# Reading the interface between a minibinder and a LAGLIDADG endonuclease

The surface covered in this study ran from a helix rich in nonpolar side chains, across a loop bearing a phenylalanine, to the edge of a β-sheet and the loops beside it. It belonged to a bacterial homing endonuclease LAGLIDADG domain-containing protein. The binder was an 81-residue minibinder, with two helices joined by a long connector that included a short strand. Every structure and binding outcome described here was computed, and none was measured.

Target sequence: MFRVEIFQLKHFHAEHLYFLLASIMLNPWYITGFADGEAAFTYSRQGGTFALYFAIKQREDNQHIVEEIQRHFNFVGDIYKGKDKKGPFRAGYTKPSFYYRVTRINELKRIVEHFDKYPLQSEKKQEVYNVWREMVMHKLENYRKVDYDKLRSLAERLSHLNSQSQAFRVHKK

Starting binder sequence: MTIEELVAQLKETQAKMQALMDLPPPEHPQPPPDEDDGANMPIPEGMQVLLDYSTPVELAELNIRLMELAEQLKEAIEAAQ

This is the structural model for those sequences.
């Protein structure tokens, strides 16, 4: 959602113009810091394949943050909203979640470009990213020639690392 | 361009983007062109697609333009100081 306050054109003040810029140009280190705590770098097994994805889950009124992240990544991926609470994973006390997910391998290239330039700062999350990145790059570089034994080995390492993470368990289950 | 002209172009670009985002999503989102990977991943249980902008290429192009204008504005502000 783009909400831009209109500066008075007669009197441009640098601080007002910088507020306009901040509303448009998200700090890429803010994205990385957010991902350190909130992002999943993982996969799903679909029909015998390893469908890699990147996901961010946000609660309550944080739809705005998820939308800004999607725009930062030039609108790759999809945003999902939790339905009204009737699901078995909700105990009646939680508000709807917003879920940003990037699943297409060519779109995951944009995710890799970001985190290669602005690395994750948590050692555990960086280890997860490194294994996941290797899987993504293998699929990108070996289109229709994917080494599935290599992917299976990497997936096992990734699942082990992710089983030690609270965020992964929530997304997986 | 002047700072005034850059701000006007930014505002116009944002308005065009917002108009595209305000359109109703497609009733049947088109499948992605490459079905080799995550294109067949199910929607997470209990979730529905809220925002799917994969159809209008124009939104991504406008966003690139917006970022270019923002960079030019930043440079213009710095040059005027």

Each mutant was made from the best design so far, called the parent, and compared with it. Substitutions always refer to the binder.

## The loop after the strand and the flanking helices

D52Q was flagged as probably indistinguishable from the parent in binding, and it was not kept. Binder D52 lay in the loop after the strand, against the like-charged target D78. Glutamine removed that repulsion and formed a hydrogen bond with D78. Elsewhere, however, binder P42 lost its backbone hydrogen bond to target R101, and binder P44 drew away from target Y80 and Y99. These losses may have cancelled the local benefit.

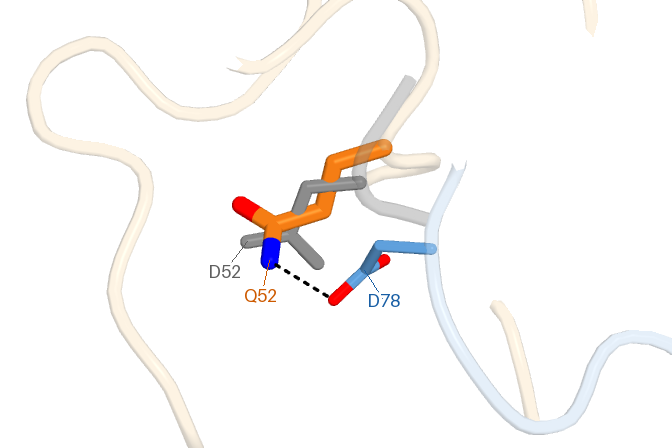
Close-up of D52Q beside target D78, with the old side chain in gray, the new one in orange and the target residue in blue. Each close-up shows one of several predicted models, with close polar atoms joined by dashes; the text goes by what most predictions agree on, which may be fewer bonds.

Within the binder, the E4S+L66P change decreased predicted affinity, so the parent stayed. Binder E4, in the first helix, had rested against target L9 and F12, while binder L66, in the second, had met target I24. The mutant could not be placed reliably on the target, leaving its contacts unknown. Serine has less reach than glutamate, and proline lacks the amide hydrogen that a helix uses for backbone bonding. A disrupted helix was therefore plausible, although neither substitution was tested alone.

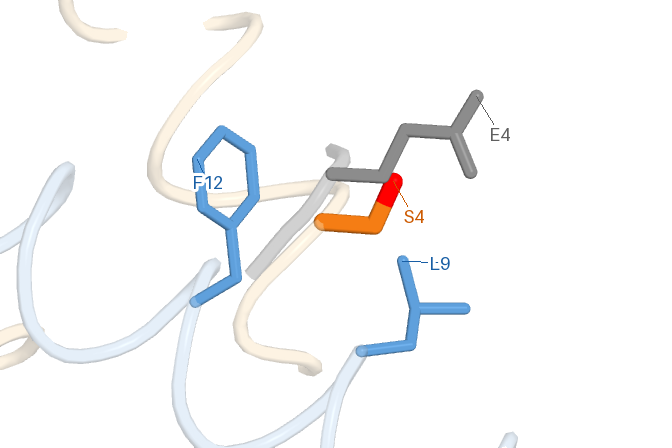
Close-up of E4S with target L9 and F12.

L51F rendered the binder neither more nor less potent in predicted binding, and it was set aside. In the loop after the strand, binder L51 touched target E67 and I79 and shared a backbone hydrogen bond with I79. Phenylalanine preserved all of this, and binder I64 gained a contact with target N74. The larger ring found no new partner of its own, which may explain why it added nothing.

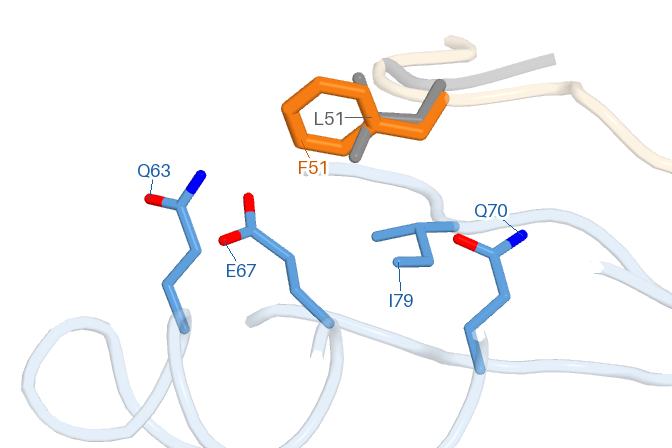
Close-up of L51F with target Q63, E67, Q70 and I79.

The computed binding call for N63I was a large loss, and the mutant was dropped. From the second helix, binder N63 had made hydrogen bonds to target N74 and the backbone of target R71 while leaning on target F75. No dependable bound arrangement emerged for the mutant. An asparagine side chain can both donate and accept hydrogen bonds, whereas isoleucine can do neither, so the site probably needed more than nonpolar bulk.

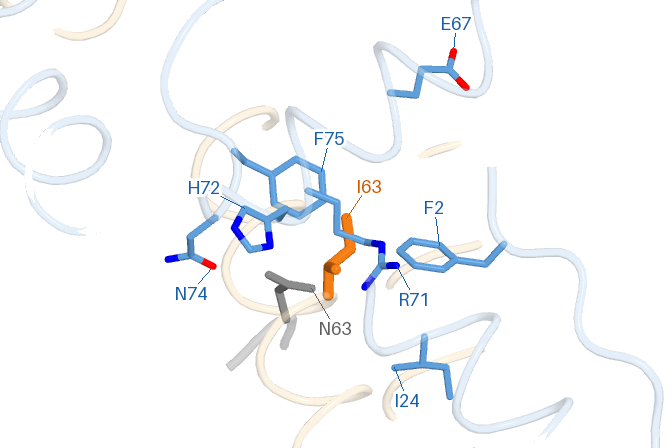
Close-up of N63I laid onto the parent's pose, with target residues including R71, H72, N74 and F75.

In the L51M mutant, the binder's modelled hold on the target was essentially unchanged, and leucine was retained. Methionine kept this loop position's contacts with target E67 and I79, including the backbone hydrogen bond. Binder P44 lost touch with target Y99, and binder L50 no longer nestled against target I79. Together with L51F, this suggested that several large nonpolar side chains served equally well here.

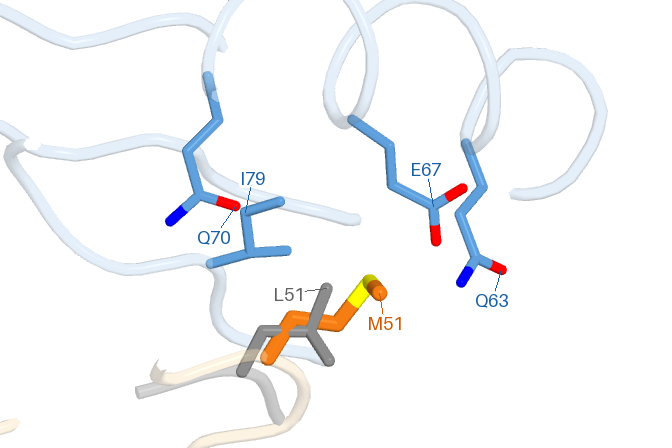
Close-up of L51M with target Q63, E67, Q70 and I79.

## The target's sheet and nonpolar helix

M47Y was flagged as probably binding about as well as the parent, and it was not carried forward. Binder M47, in the short strand, lay across target Y80, K81, G82 and Y99. Tyrosine covered the same residues and added a hydrogen bond to target S97. Polar groups give up bonds to water when they pair, which could explain why the extra bond brought no evident benefit.

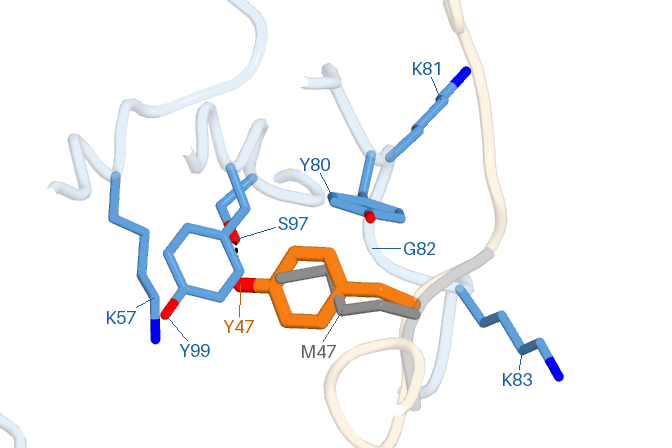
Close-up of M47Y with target residues including Y80, K81, G82, S97 and Y99.

The L10E+I43V change lowered the binder's predicted affinity and was discarded. Binder L10, in the first helix, had only grazed target L20 and I24, and binder I43, in the loop before the strand, had rested on target Y80. The mutant's position on the target was too uncertain to read. Glutamate would bring a charge beside a nonpolar patch, and valine would offer less surface to the tyrosine ring. Either or both could have been responsible.

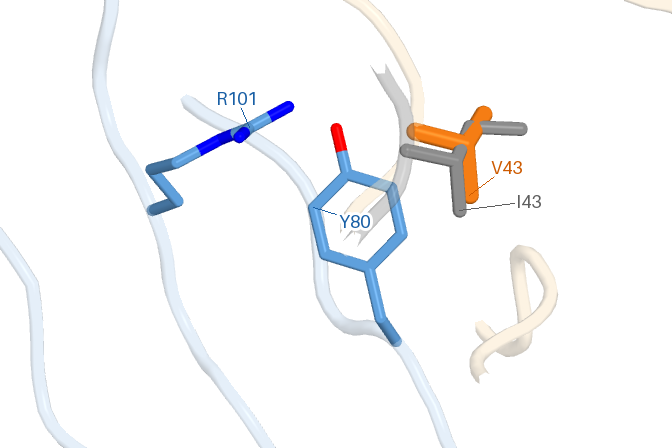
Close-up of I43V with target Y80 and R101.

L10I+E71Y rendered the binder more potent in predicted binding, and this mutant became the parent. Binder I10 settled against target L20, which leucine had only brushed. In the second helix, binder Y71 remained at the fringe of target M25, as glutamate had been. Target I24 also exchanged partners, gaining binder A70 and losing close contact with binder Q14. Better nonpolar packing along the target helix was a reasonable interpretation, but the credit belonged to the pair because neither substitution was isolated.

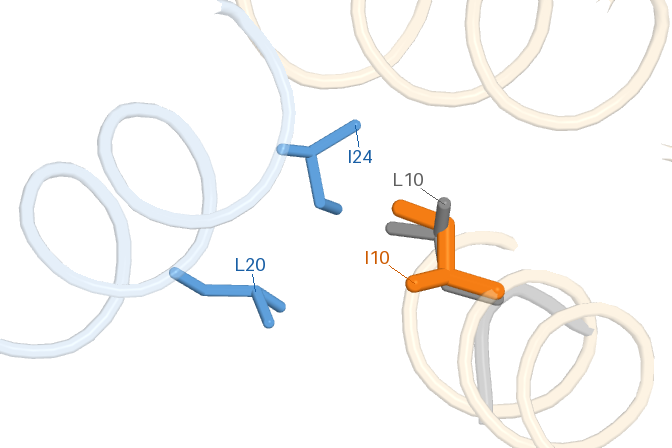
Close-up of L10I with target L20 and I24.

## The loop before the strand

The computed binding call for G38N was a gain, and the substitution joined the parent. Binder G38, having no side chain, had offered only a backbone hydrogen bond to target T103. Asparagine fitted against target A51, L52 and I105, and formed hydrogen bonds with target K139 and the backbones of target L52 and T103. Its compact amide appeared well suited to a site that mixed nonpolar surface with available backbone groups.

The surroundings shifted too. Binder M17, M21 and P32 gained contacts with target R71, E67 and R104, respectively. Binder E35 lost its contact with target Y143 and its salt bridge to target R144, while binder D37 lost a hydrogen bond to target T49. The outcome probably reflected this whole exchange.

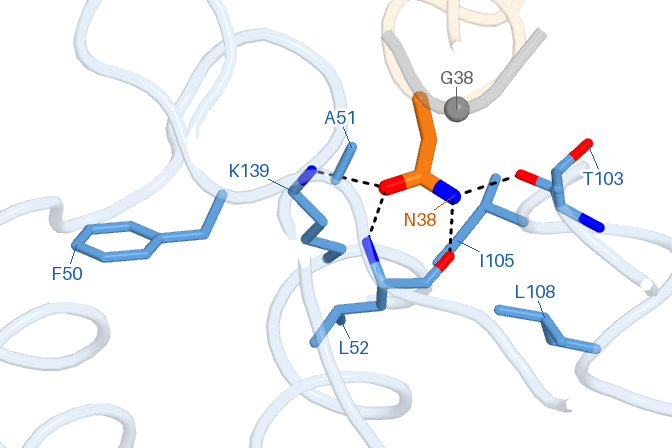
Close-up of G38N with target residues including A51, L52, T103, I105 and K139.

## The faces of the binder's helices

In the L59I mutant, the binder's modelled hold was much weaker, so leucine stayed. Both side chains reached target F75 from the second helix. The recently gained contacts of binder M17, M21 and P32 disappeared, but binder D37 formed a salt bridge with target K139, and binder L51 engaged target E67 and I79. These trades did not clearly explain so large a loss. Isoleucine branches closer to the backbone than leucine and may have altered how the helix sat against the ring.

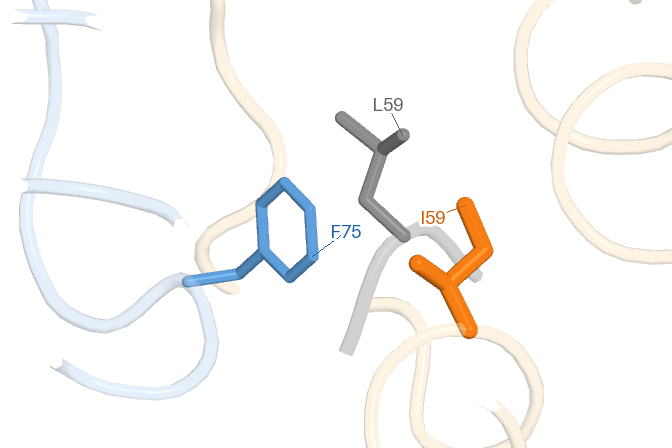
Close-up of L59I with target F75.

Q14S was flagged as probably far looser in binding than the parent, and it was rejected. Binder Q14, in the first helix, made only glancing contact with target L20, S23 and I24, and serine made no consistent contact at all. Elsewhere, binder M17, M21 and V49 parted from target R71, E67 and D78, respectively, while binder D37 gained target T49 and K139, and binder M67 gained target I24. The size of the effect was not evident from these contacts. Serine favors helices less than glutamine does, so the binder's own structure may have suffered.

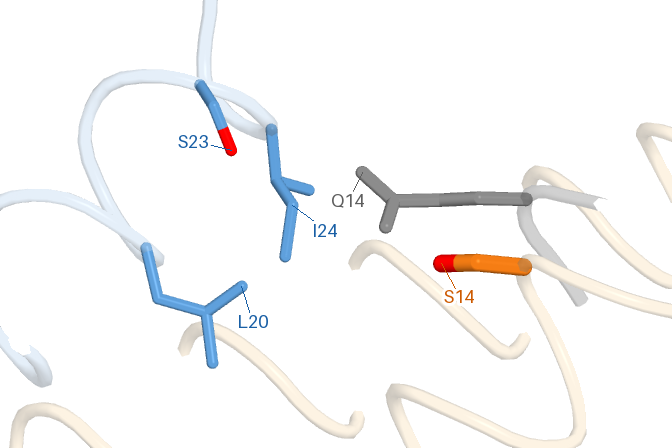
Close-up of Q14S with target L20, S23 and I24.

Within the binder, the N63R change sharply decreased predicted affinity and was not kept. In this parent, binder N63 sat against target R71 and F75 and still formed hydrogen bonds with target N74 and the R71 backbone. The mutant yielded no trustworthy placement. Arginine can donate hydrogen bonds, but it is long and charged. Since both isoleucine and arginine fared badly, this helical position seemed to require asparagine's combination of short reach and polarity.

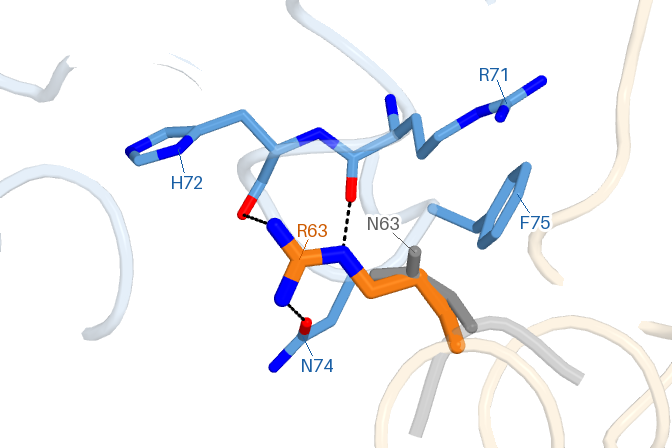
Close-up of N63R with target R71, H72, N74 and F75.

## The strand pairing and the ends of the second helix

Q48P rendered the binder less potent in predicted binding, leaving the parent in place. Binder Q48, in the strand, had shared a backbone hydrogen bond with target K81. Proline lost that bond and merely skimmed target I79, Y80 and K81. Binder M17, M21 and L73 also lost contacts with target R71, E67 and L17, respectively, although binder D37 gained a salt bridge to target K139. Proline's missing amide hydrogen and constrained backbone probably disturbed the pairing of the strands.

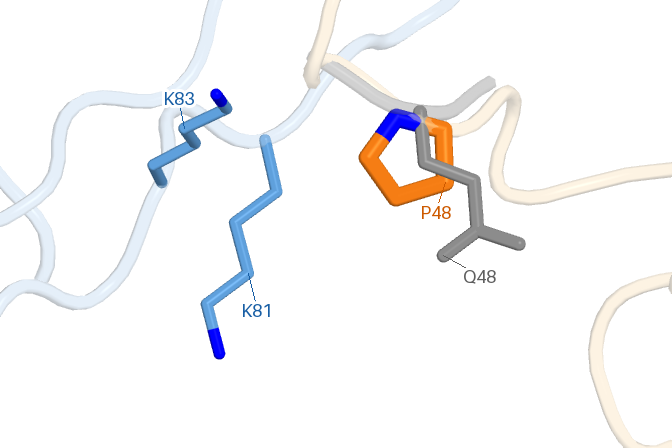
Close-up of Q48P with target K81 and K83.

The computed binding call for P56R was a gain, and the mutant became the parent. Near the start of the second helix, binder P56 had scarcely reached target F75. Arginine lay along target F75 and G77, made hydrogen bonds to their backbones, and formed salt bridges with target D78 and E107. Binder M17 lost its contact with target R71. The length and positive charge that seemed unsuitable at position 63 apparently matched this site, where backbone carbonyls and acidic side chains lay within reach.

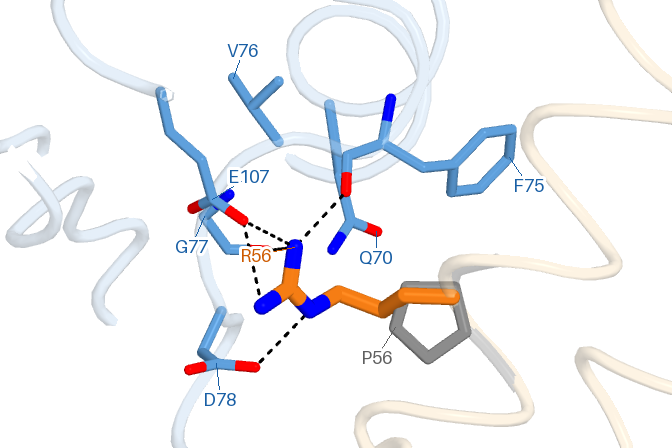
Close-up of P56R with target residues including F75, G77, D78 and E107.

In the I77A mutant, the binder's modelled hold was about the same, and the substitution was not adopted. Near the end of the second helix, binder I77 had rested on target L17 and Y18. Alanine retained only a faint contact with L17, while the distant binder D37 gained a hydrogen bond to the backbone of target R144. The lost packing may have contributed little, or the new bond may have offset it.

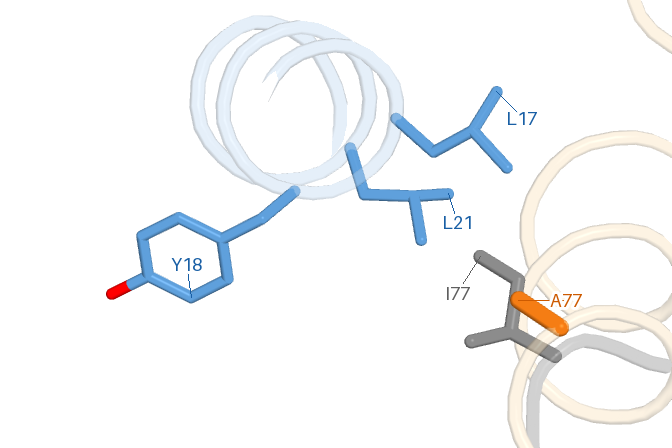
Close-up of I77A with target L17, Y18 and L21.

## The interface as a whole

The best design of the series carried L10I+G38N+P56R+E71Y. It was predicted to bind far better than the starting design, and its interface was modelled with confidence.

Final binder sequence: MTIEELVAQIKETQAKMQALMDLPPPEHPQPPPDEDDNANMPIPEGMQVLLDYSTRVELAELNIRLMELAYQLKEAIEAAQ

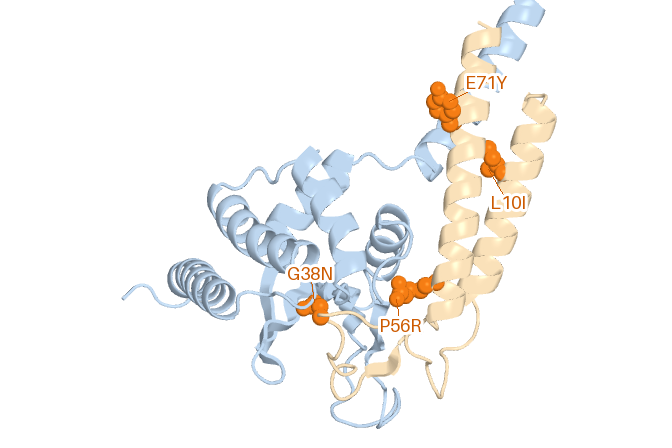
The whole final complex, with the target in pale blue, the binder in pale orange and the side chains that differ from the start as orange spheres.

Around target F75, the predictions favored a closely fitted second helix, with leucine at binder position 59, asparagine at 63, and arginine at 56 reaching target D78 and E107. In the connector, they favored a compact amide at position 38, bonding to target L52, T103 and K139, and a backbone at position 48 able to pair with target K81. Along the nonpolar target helix, they favored binder I10 together with Y71, and glutamine over serine at position 14.

Binder positions 47, 51, 52 and 77 tolerated the substitutions tried without predicted benefit. The predictions disfavored proline in the strand, isoleucine at 59, and either a nonpolar or a long charged replacement at 63. With less certainty, because each came with another substitution, they also argued against proline within the second helix and a negative charge beside target L20 and I24.